The starting design is a 93-residue minibinder that sits against a bacterial response regulator transcription factor, mainly using its fourth and fifth helices.

Target sequence: MSEKKKILIIDDDKDYGEALRIVLESNGFAVDHVLNVDDGRKNVEQNRPDLIILDVMMDKHTDGFDFCYDLKHDEKCHKIPILMVTAVTEKTGFKFSPETDGEYLQADDYVAKPIPVAELLSRVNKLIA

Starting design: GIPVKDVKSLENLLRFVKENADGNEEIAKFAKRYKYNEKLLRKFTDYIEKNIKKLSKSELFLYGKVLIVLAFAGDRQDFLEFAERLFMIARNR

A model of the two together, with the target as the first chain:
Amino acid sequence: MSEKKKILIIDDDKDYGEALRIVLESNGFAVDHVLNVDDGRKNVEQNRPDLIILDVMMDKHTDGFDFCYDLKHDEKCHKIPILMVTAVTEKTGFKFSPETDGEYLQADDYVAKPIPVAELLSRVNKLIA
Amino acid sequence: GIPVKDVKSLENLLRFVKENADGNEEIAKFAKRYKYNEKLLRKFTDYIEKNIKKLSKSELFLYGKVLIVLAFAGDRQDFLEFAERLFMIARNR
């Protein structure tokens, strides 16, 4: 009943991220979208989101995993829920490694990109509550 | 510009989304109003499919964005999948 919950989208895909922003704003959230983890860090520091939607498949493949690890080990930020967004294709052979995914099992949820229509709001509402 | 309530034809839809390419609120209003207008939305998707080879990179991205917003507004997984195809084509163009 109070102020709008704040969502930070960190995704270097400008048009996908803006589409998600439109959808989430239409559902009563205040939304920021940034294109990289450095701007994500600034946003967290300045505006402390209530949920982060984080694309781990950005230009530098490790940036998203490193960002999630850093936040979850930060005394001020470790409680901010993180929905990790992944892209795995059999054609490229790319997968999360068990060793890397083991560290990021402390992430609060993860979902394939593009996020299925039936899953976005349910997963966001579960985490942001 | 064309008010969202007057977007009843393919021609007006195409003009509306181009005029509001940076207008997130207007695109959201469009999607909310027309999410169940199957006749209009089929004209839109058919137009994109028929013209996919000659659409510009910026048009492909714009229409993909609109399709994603429509997909979530109307629970249309098929629109989400179509938008992904448009983005892949646009990135390779």

The binder's Ile68, Val69 and Phe72 cover a largely hydrophobic patch that includes target Tyr16, Ala19, Ile22 and Val23. Helix 5 follows the target loop from Pro114 to Val117, while binder Phe61, Phe87 and Arg91 meet an acidic edge at target Asp13 and Asp15. All structures and binding effects here are computed predictions, not measurements. Each design is compared with the parent sequence, meaning the best so far.

## Design 1: positions 61 and 84

Swapping phenylalanine 61 to lysine and glutamate 84 to aspartate is predicted to enhance affinity greatly. On helix 4, Lys61 keeps the contact with target Asp15 and adds a salt bridge to Asp13, while binder Lys65 pairs with Asp15 and binder Arg91 releases Asp13. Asp84, on helix 5, still touches target Pro114. Better charge matching is a likely explanation, though neither swap is isolated. Both carry forward.

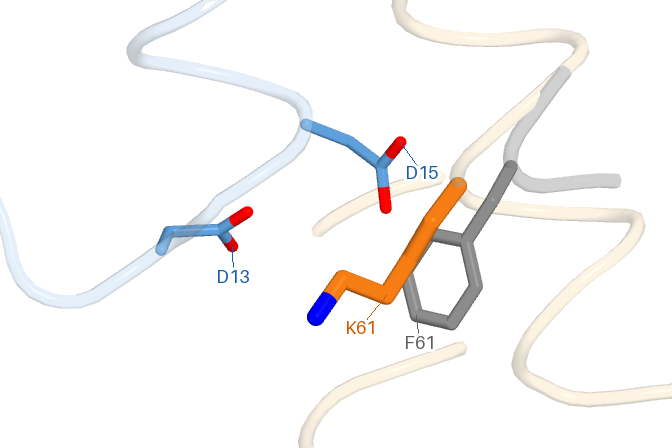
Phenylalanine 61 to lysine beside target Asp13 and Asp15, with the old side chain gray, the new one orange and target residues blue. Here and below, any dashes link polar atoms that lie close in one sampled model; the discussion ignores those that don't recur across predictions.

## Design 2: position 28

The binder carrying alanine 28 to histidine shows a large loss of predicted affinity. Alanine on helix 2 only grazes target Ile22 and Ser26, whereas histidine rests against Ser26. Binder Lys65 also loses its bridge to target Asp15, so the bulkier ring may shift how the binder sits.

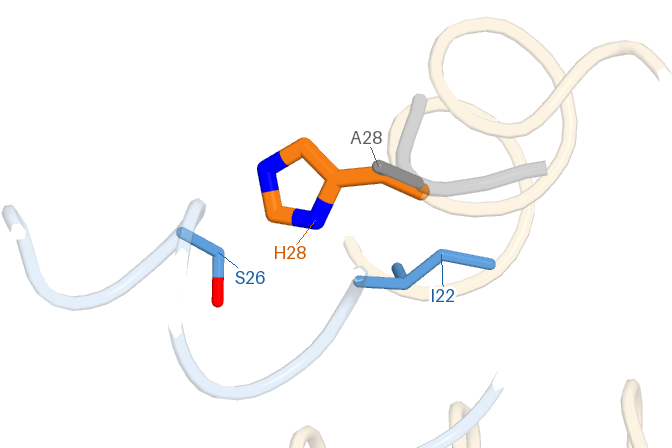
Alanine 28 to histidine, with target Ile22 and Ser26.

## Design 3: position 79

Applied to this binder, phenylalanine 79 to leucine is predicted to benefit binding. Neither side chain at this helix 5 position makes lasting contact with the target, so the contacts don't explain the gain. Leu79 joins the parent sequence.

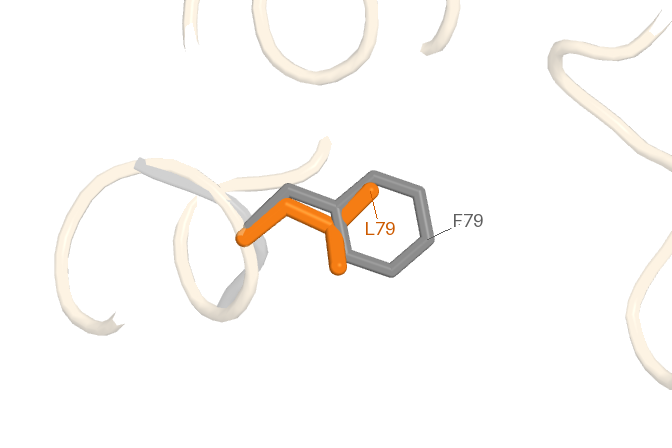
Phenylalanine 79 to leucine, with no target residue near enough to draw.

## Design 4: positions 61 and 65

The prediction for lysine 61 to arginine with lysine 65 to glutamine falls far below the parent sequence. The lysines form salt bridges to target Asp13 and Asp15, but the variant cannot be placed reliably on the target. Losing the charge at 65 may matter, although the swaps cannot be separated here.

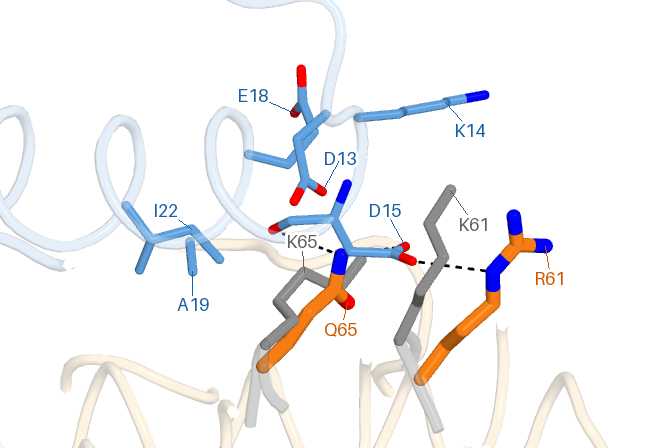
Lysine 61 to arginine and lysine 65 to glutamine, with target residues including Asp13, Asp15 and Glu18.

## Design 5: position 72

Phenylalanine 72 to valine is predicted to reduce affinity sharply. The ring reaches from helix 4 to target Val23, Val117 and Leu120, and with valine no convincing bound arrangement emerges. Valine is hydrophobic too, but probably too short to span that patch.

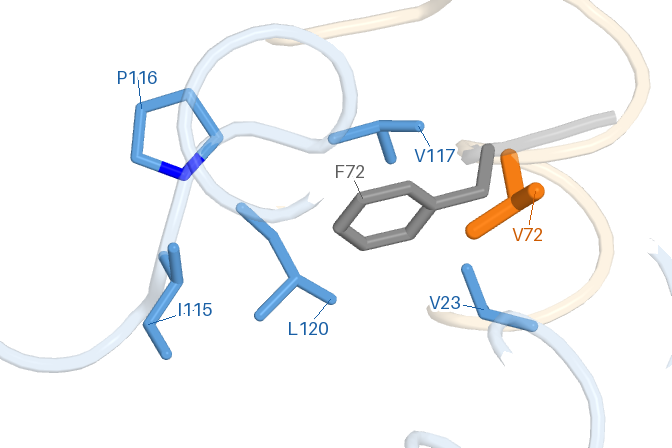
Phenylalanine 72 to valine, facing target residues including Val23, Val117 and Leu120.

## Design 6: positions 80 and 84

With leucine 80 to tryptophan and aspartate 84 to valine, the binder shows a large drop in computed affinity. Leu80 on helix 5 touches target Pro114, Pro116 and Val117, while tryptophan keeps only Pro114. Val84 stays against Pro114, and binder Glu81 joins it. The large indole may fit the loop poorly, but the valine could also contribute.

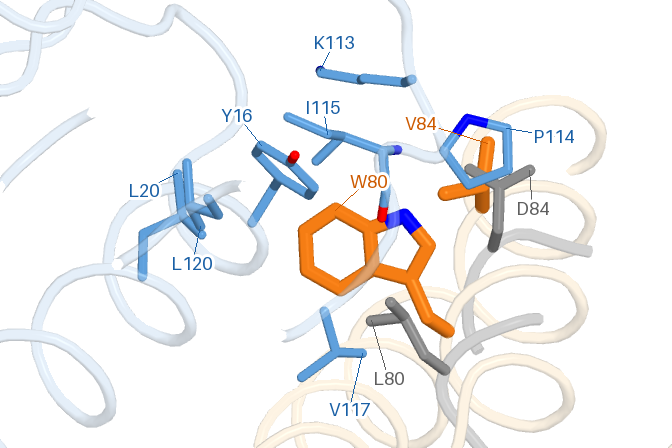
Leucine 80 to tryptophan and aspartate 84 to valine, near target residues including Tyr16, Pro114 and Val117.

## Design 7: position 87

Phenylalanine 87 to tryptophan is predicted to be strongly detrimental to binding. From helix 5, both rings contact target Asp15 and Tyr16, but tryptophan loses Asp13. That small difference hardly explains so large a penalty, though the bigger ring may be an awkward shape here.

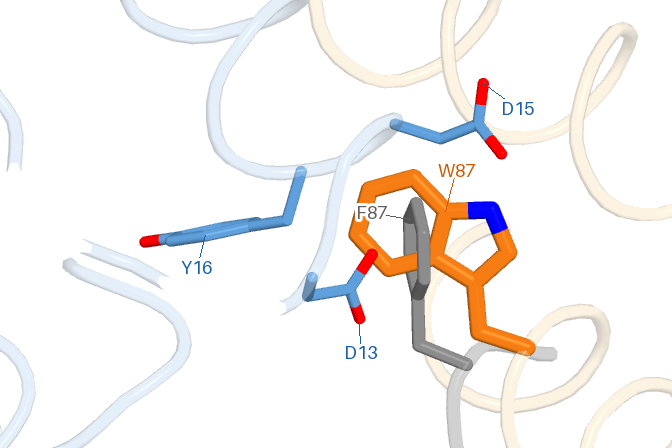
Phenylalanine 87 to tryptophan, with target Asp13, Asp15 and Tyr16.

## Design 8: position 65

Modelling puts lysine 65 to arginine far below the parent sequence. Arginine keeps the contacts with target Asp15, Glu18 and Ala19, including the Asp15 salt bridge. Elsewhere, binder Asp22 loses a bridge to target Lys14 and binder Phe87 leaves Asp13, while packing against the target loop increases. These mixed changes give no clear cause, but positive charge alone appears insufficient at 65.

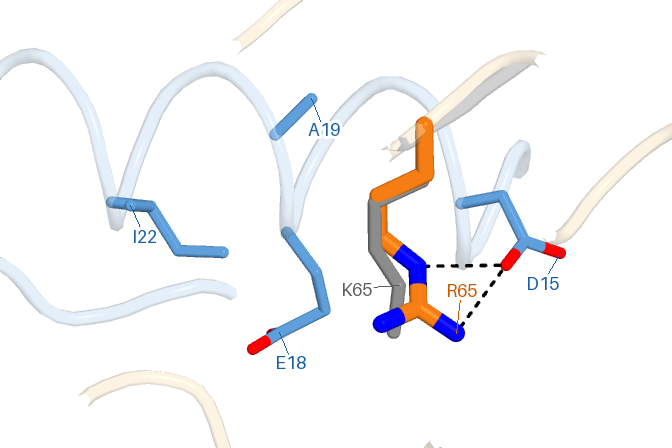
Lysine 65 to arginine, with target Asp15, Glu18, Ala19 and Ile22.

## Design 9: positions 61 and 72

Lysine 61 to tyrosine together with phenylalanine 72 to isoleucine is expected to weaken binding greatly. The model finds no dependable placement for this design. The pair removes both the charge facing target Asp13 and the ring against Val23, Val117 and Leu120, and either loss could be responsible.

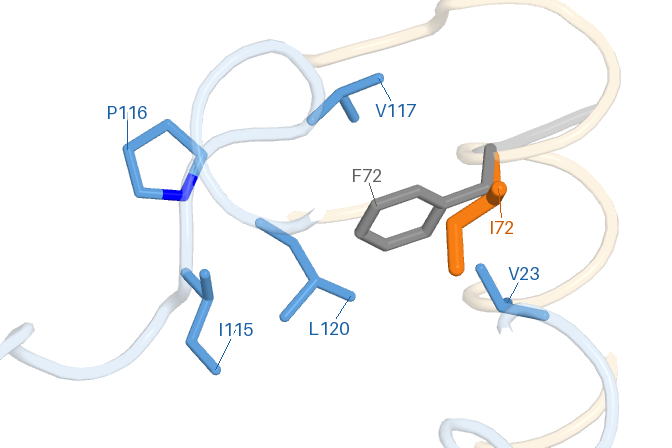
Phenylalanine 72 to isoleucine, overlaid on the parent's pose near target residues including Val23, Val117 and Leu120.

## Design 10: position 80

The binder carrying leucine 80 to methionine shows a gain in predicted affinity. Methionine keeps target Val117 and trades the two prolines for Tyr16 and Ile115. Binder Gln77 adds a hydrogen bond to the target's Ile115 backbone and touches Pro116, and binder Lys61 gains a bridge to Asp15. The flexible, unbranched side chain may let helix 5 settle better against the loop. Met80 carries forward.

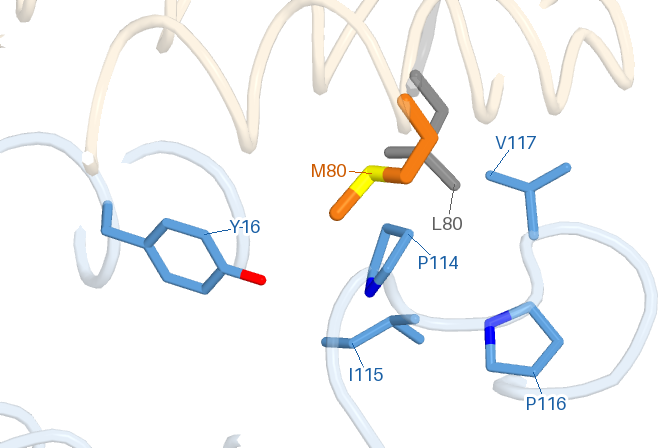
Leucine 80 to methionine, with target Tyr16 and Pro114 through Val117.

## Design 11: position 75

Aspartate 75 to phenylalanine is predicted to be neutral for binding. Either residue in this binder loop only brushes target Val117 and Ala118, so the ring probably buries little surface. The parent sequence stays.

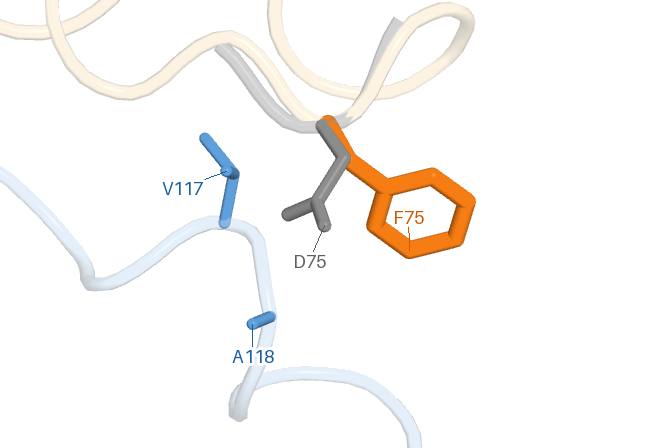
Aspartate 75 to phenylalanine, with target Val117 and Ala118.

## Design 12: position 61

The calculation places lysine 61 to arginine about level with the parent sequence. Arginine keeps the salt bridge to target Asp13 and still touches Asp15, though it no longer bridges to it. This tolerance suggests that Gln65 is the greater problem in design 4, although the parents differ. Lys61 stays.

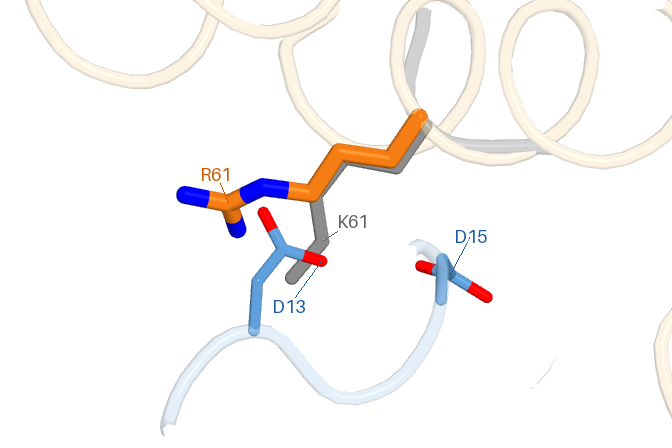
Lysine 61 to arginine, with target Asp13 and Asp15.

## Design 13: positions 75 and 84

Aspartate 75 to tyrosine with aspartate 84 to glutamate is predicted to roughly preserve affinity. Tyr75 remains at the fringe. The longer Glu84 keeps target Pro114, reaches Lys113 and hydrogen bonds to Tyr16, yet the added contacts bring no net gain, and neither swap is kept. This hints that Lys61 matters more than Asp84 in design 1.

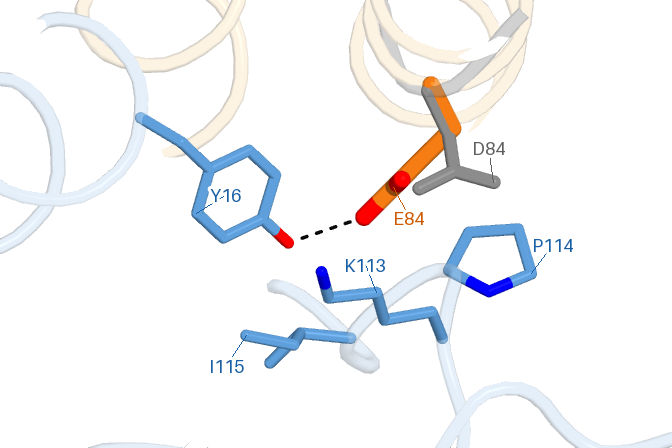
Aspartate 84 to glutamate, with target Tyr16, Lys113, Pro114 and Ile115.

## Design 14: positions 17 and 80

With valine 17 to leucine and methionine 80 to alanine, the binder shows essentially no change in computed affinity. Position 17, on helix 1, has no stable target contact either way. Ala80 loses target Tyr16 and only skims the loop, while binder Phe72 picks up target Ile115. That contact or Leu17 might compensate, or bulk at 80 may be unnecessary. Neither swap is kept.

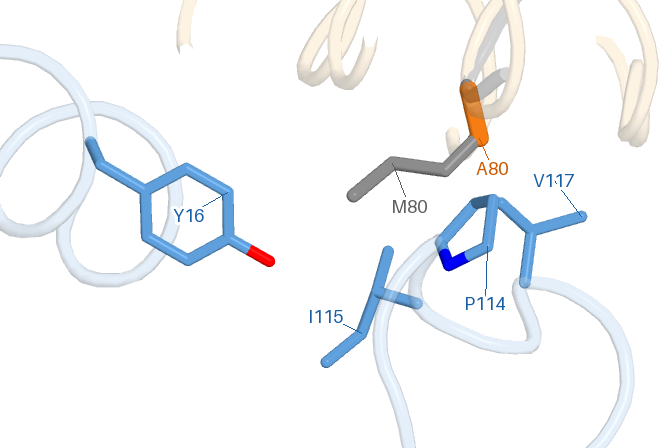
Methionine 80 to alanine, with target Tyr16, Pro114, Ile115 and Val117.

## Design 15: position 28

In this binder, alanine 28 to proline is expected to be about neutral for binding. Proline settles against target Ile22 as binder Ile27 loses it, and binder Lys65 gains a bridge to target Glu18 but loses its packing against Asp15. The exchanges seem to cancel, and Ala28 stays.

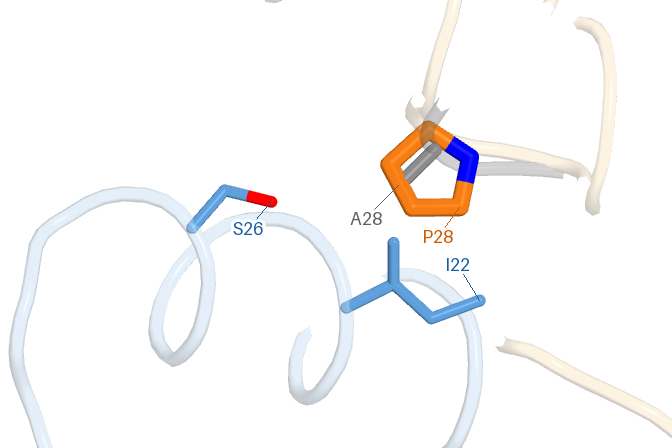
Alanine 28 to proline, with target Ile22 and Ser26.

## Design 16: position 69

Valine 69 to tyrosine is modelled as far worse than the parent sequence. Valine on helix 4 lies against target Ala19 and Ile22, and the tyrosine design yields no trustworthy complex. There is probably too little room between the helices for a large ring.

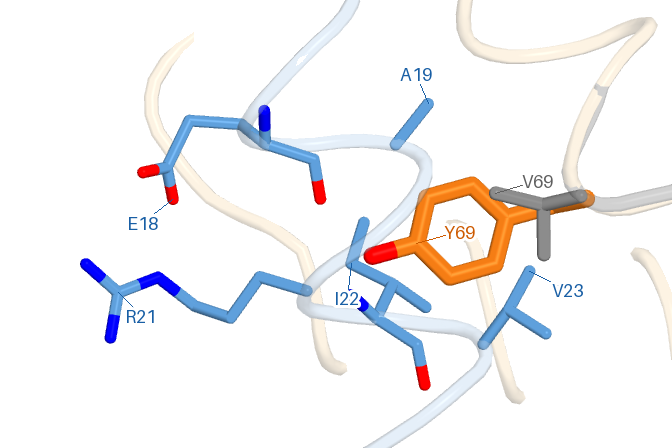
Valine 69 to tyrosine, overlaid on the parent's pose near target residues including Ala19, Ile22 and Val23.

## What the predictions favor

The best of the series is design 10, predicted to bind far better than the start. It combines phenylalanine 61 to lysine, phenylalanine 79 to leucine, leucine 80 to methionine and glutamate 84 to aspartate.

Final sequence: GIPVKDVKSLENLLRFVKENADGNEEIAKFAKRYKYNEKLLRKFTDYIEKNIKKLSKSELKLYGKVLIVLAFAGDRQDLMEFADRLFMIARNR

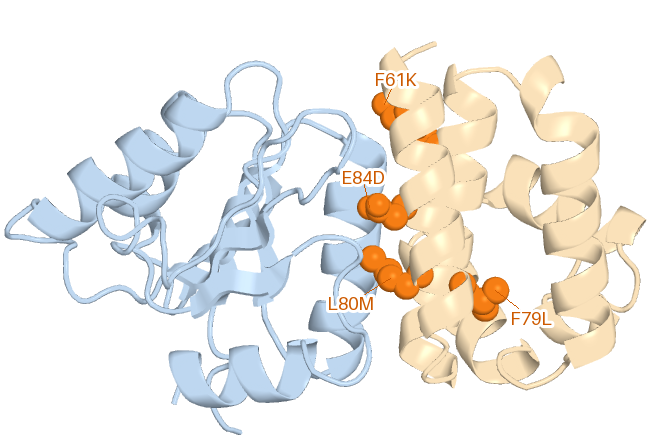
The final complex, with the target pale blue, the binder pale orange and side chains that differ from the start as orange spheres.

The predictions favor a binder with a close-fitting hydrophobic center and positive charge facing target Asp13 and Asp15. On the binder, that means lysine or arginine at 61, lysine specifically at 65, compact Val69 beside Ile68, and phenylalanine at 72 and 87. Along the target loop, binder Gln77 supplies hydrogen bonds to the backbone, and methionine is preferred over leucine at 80, though alanine is tolerated alongside Leu17. Leu79 helps without steady target contact, position 75 accepts aromatic residues, and either acidic residue appears workable at 84.

The models disfavor histidine at 28, arginine at 65, tyrosine at 69, valine at 72 and tryptophan at 87, as well as Trp80 paired with Val84. At the center of this interface, shape appears to matter as much as hydrophobicity or charge, so even conservative swaps call for caution.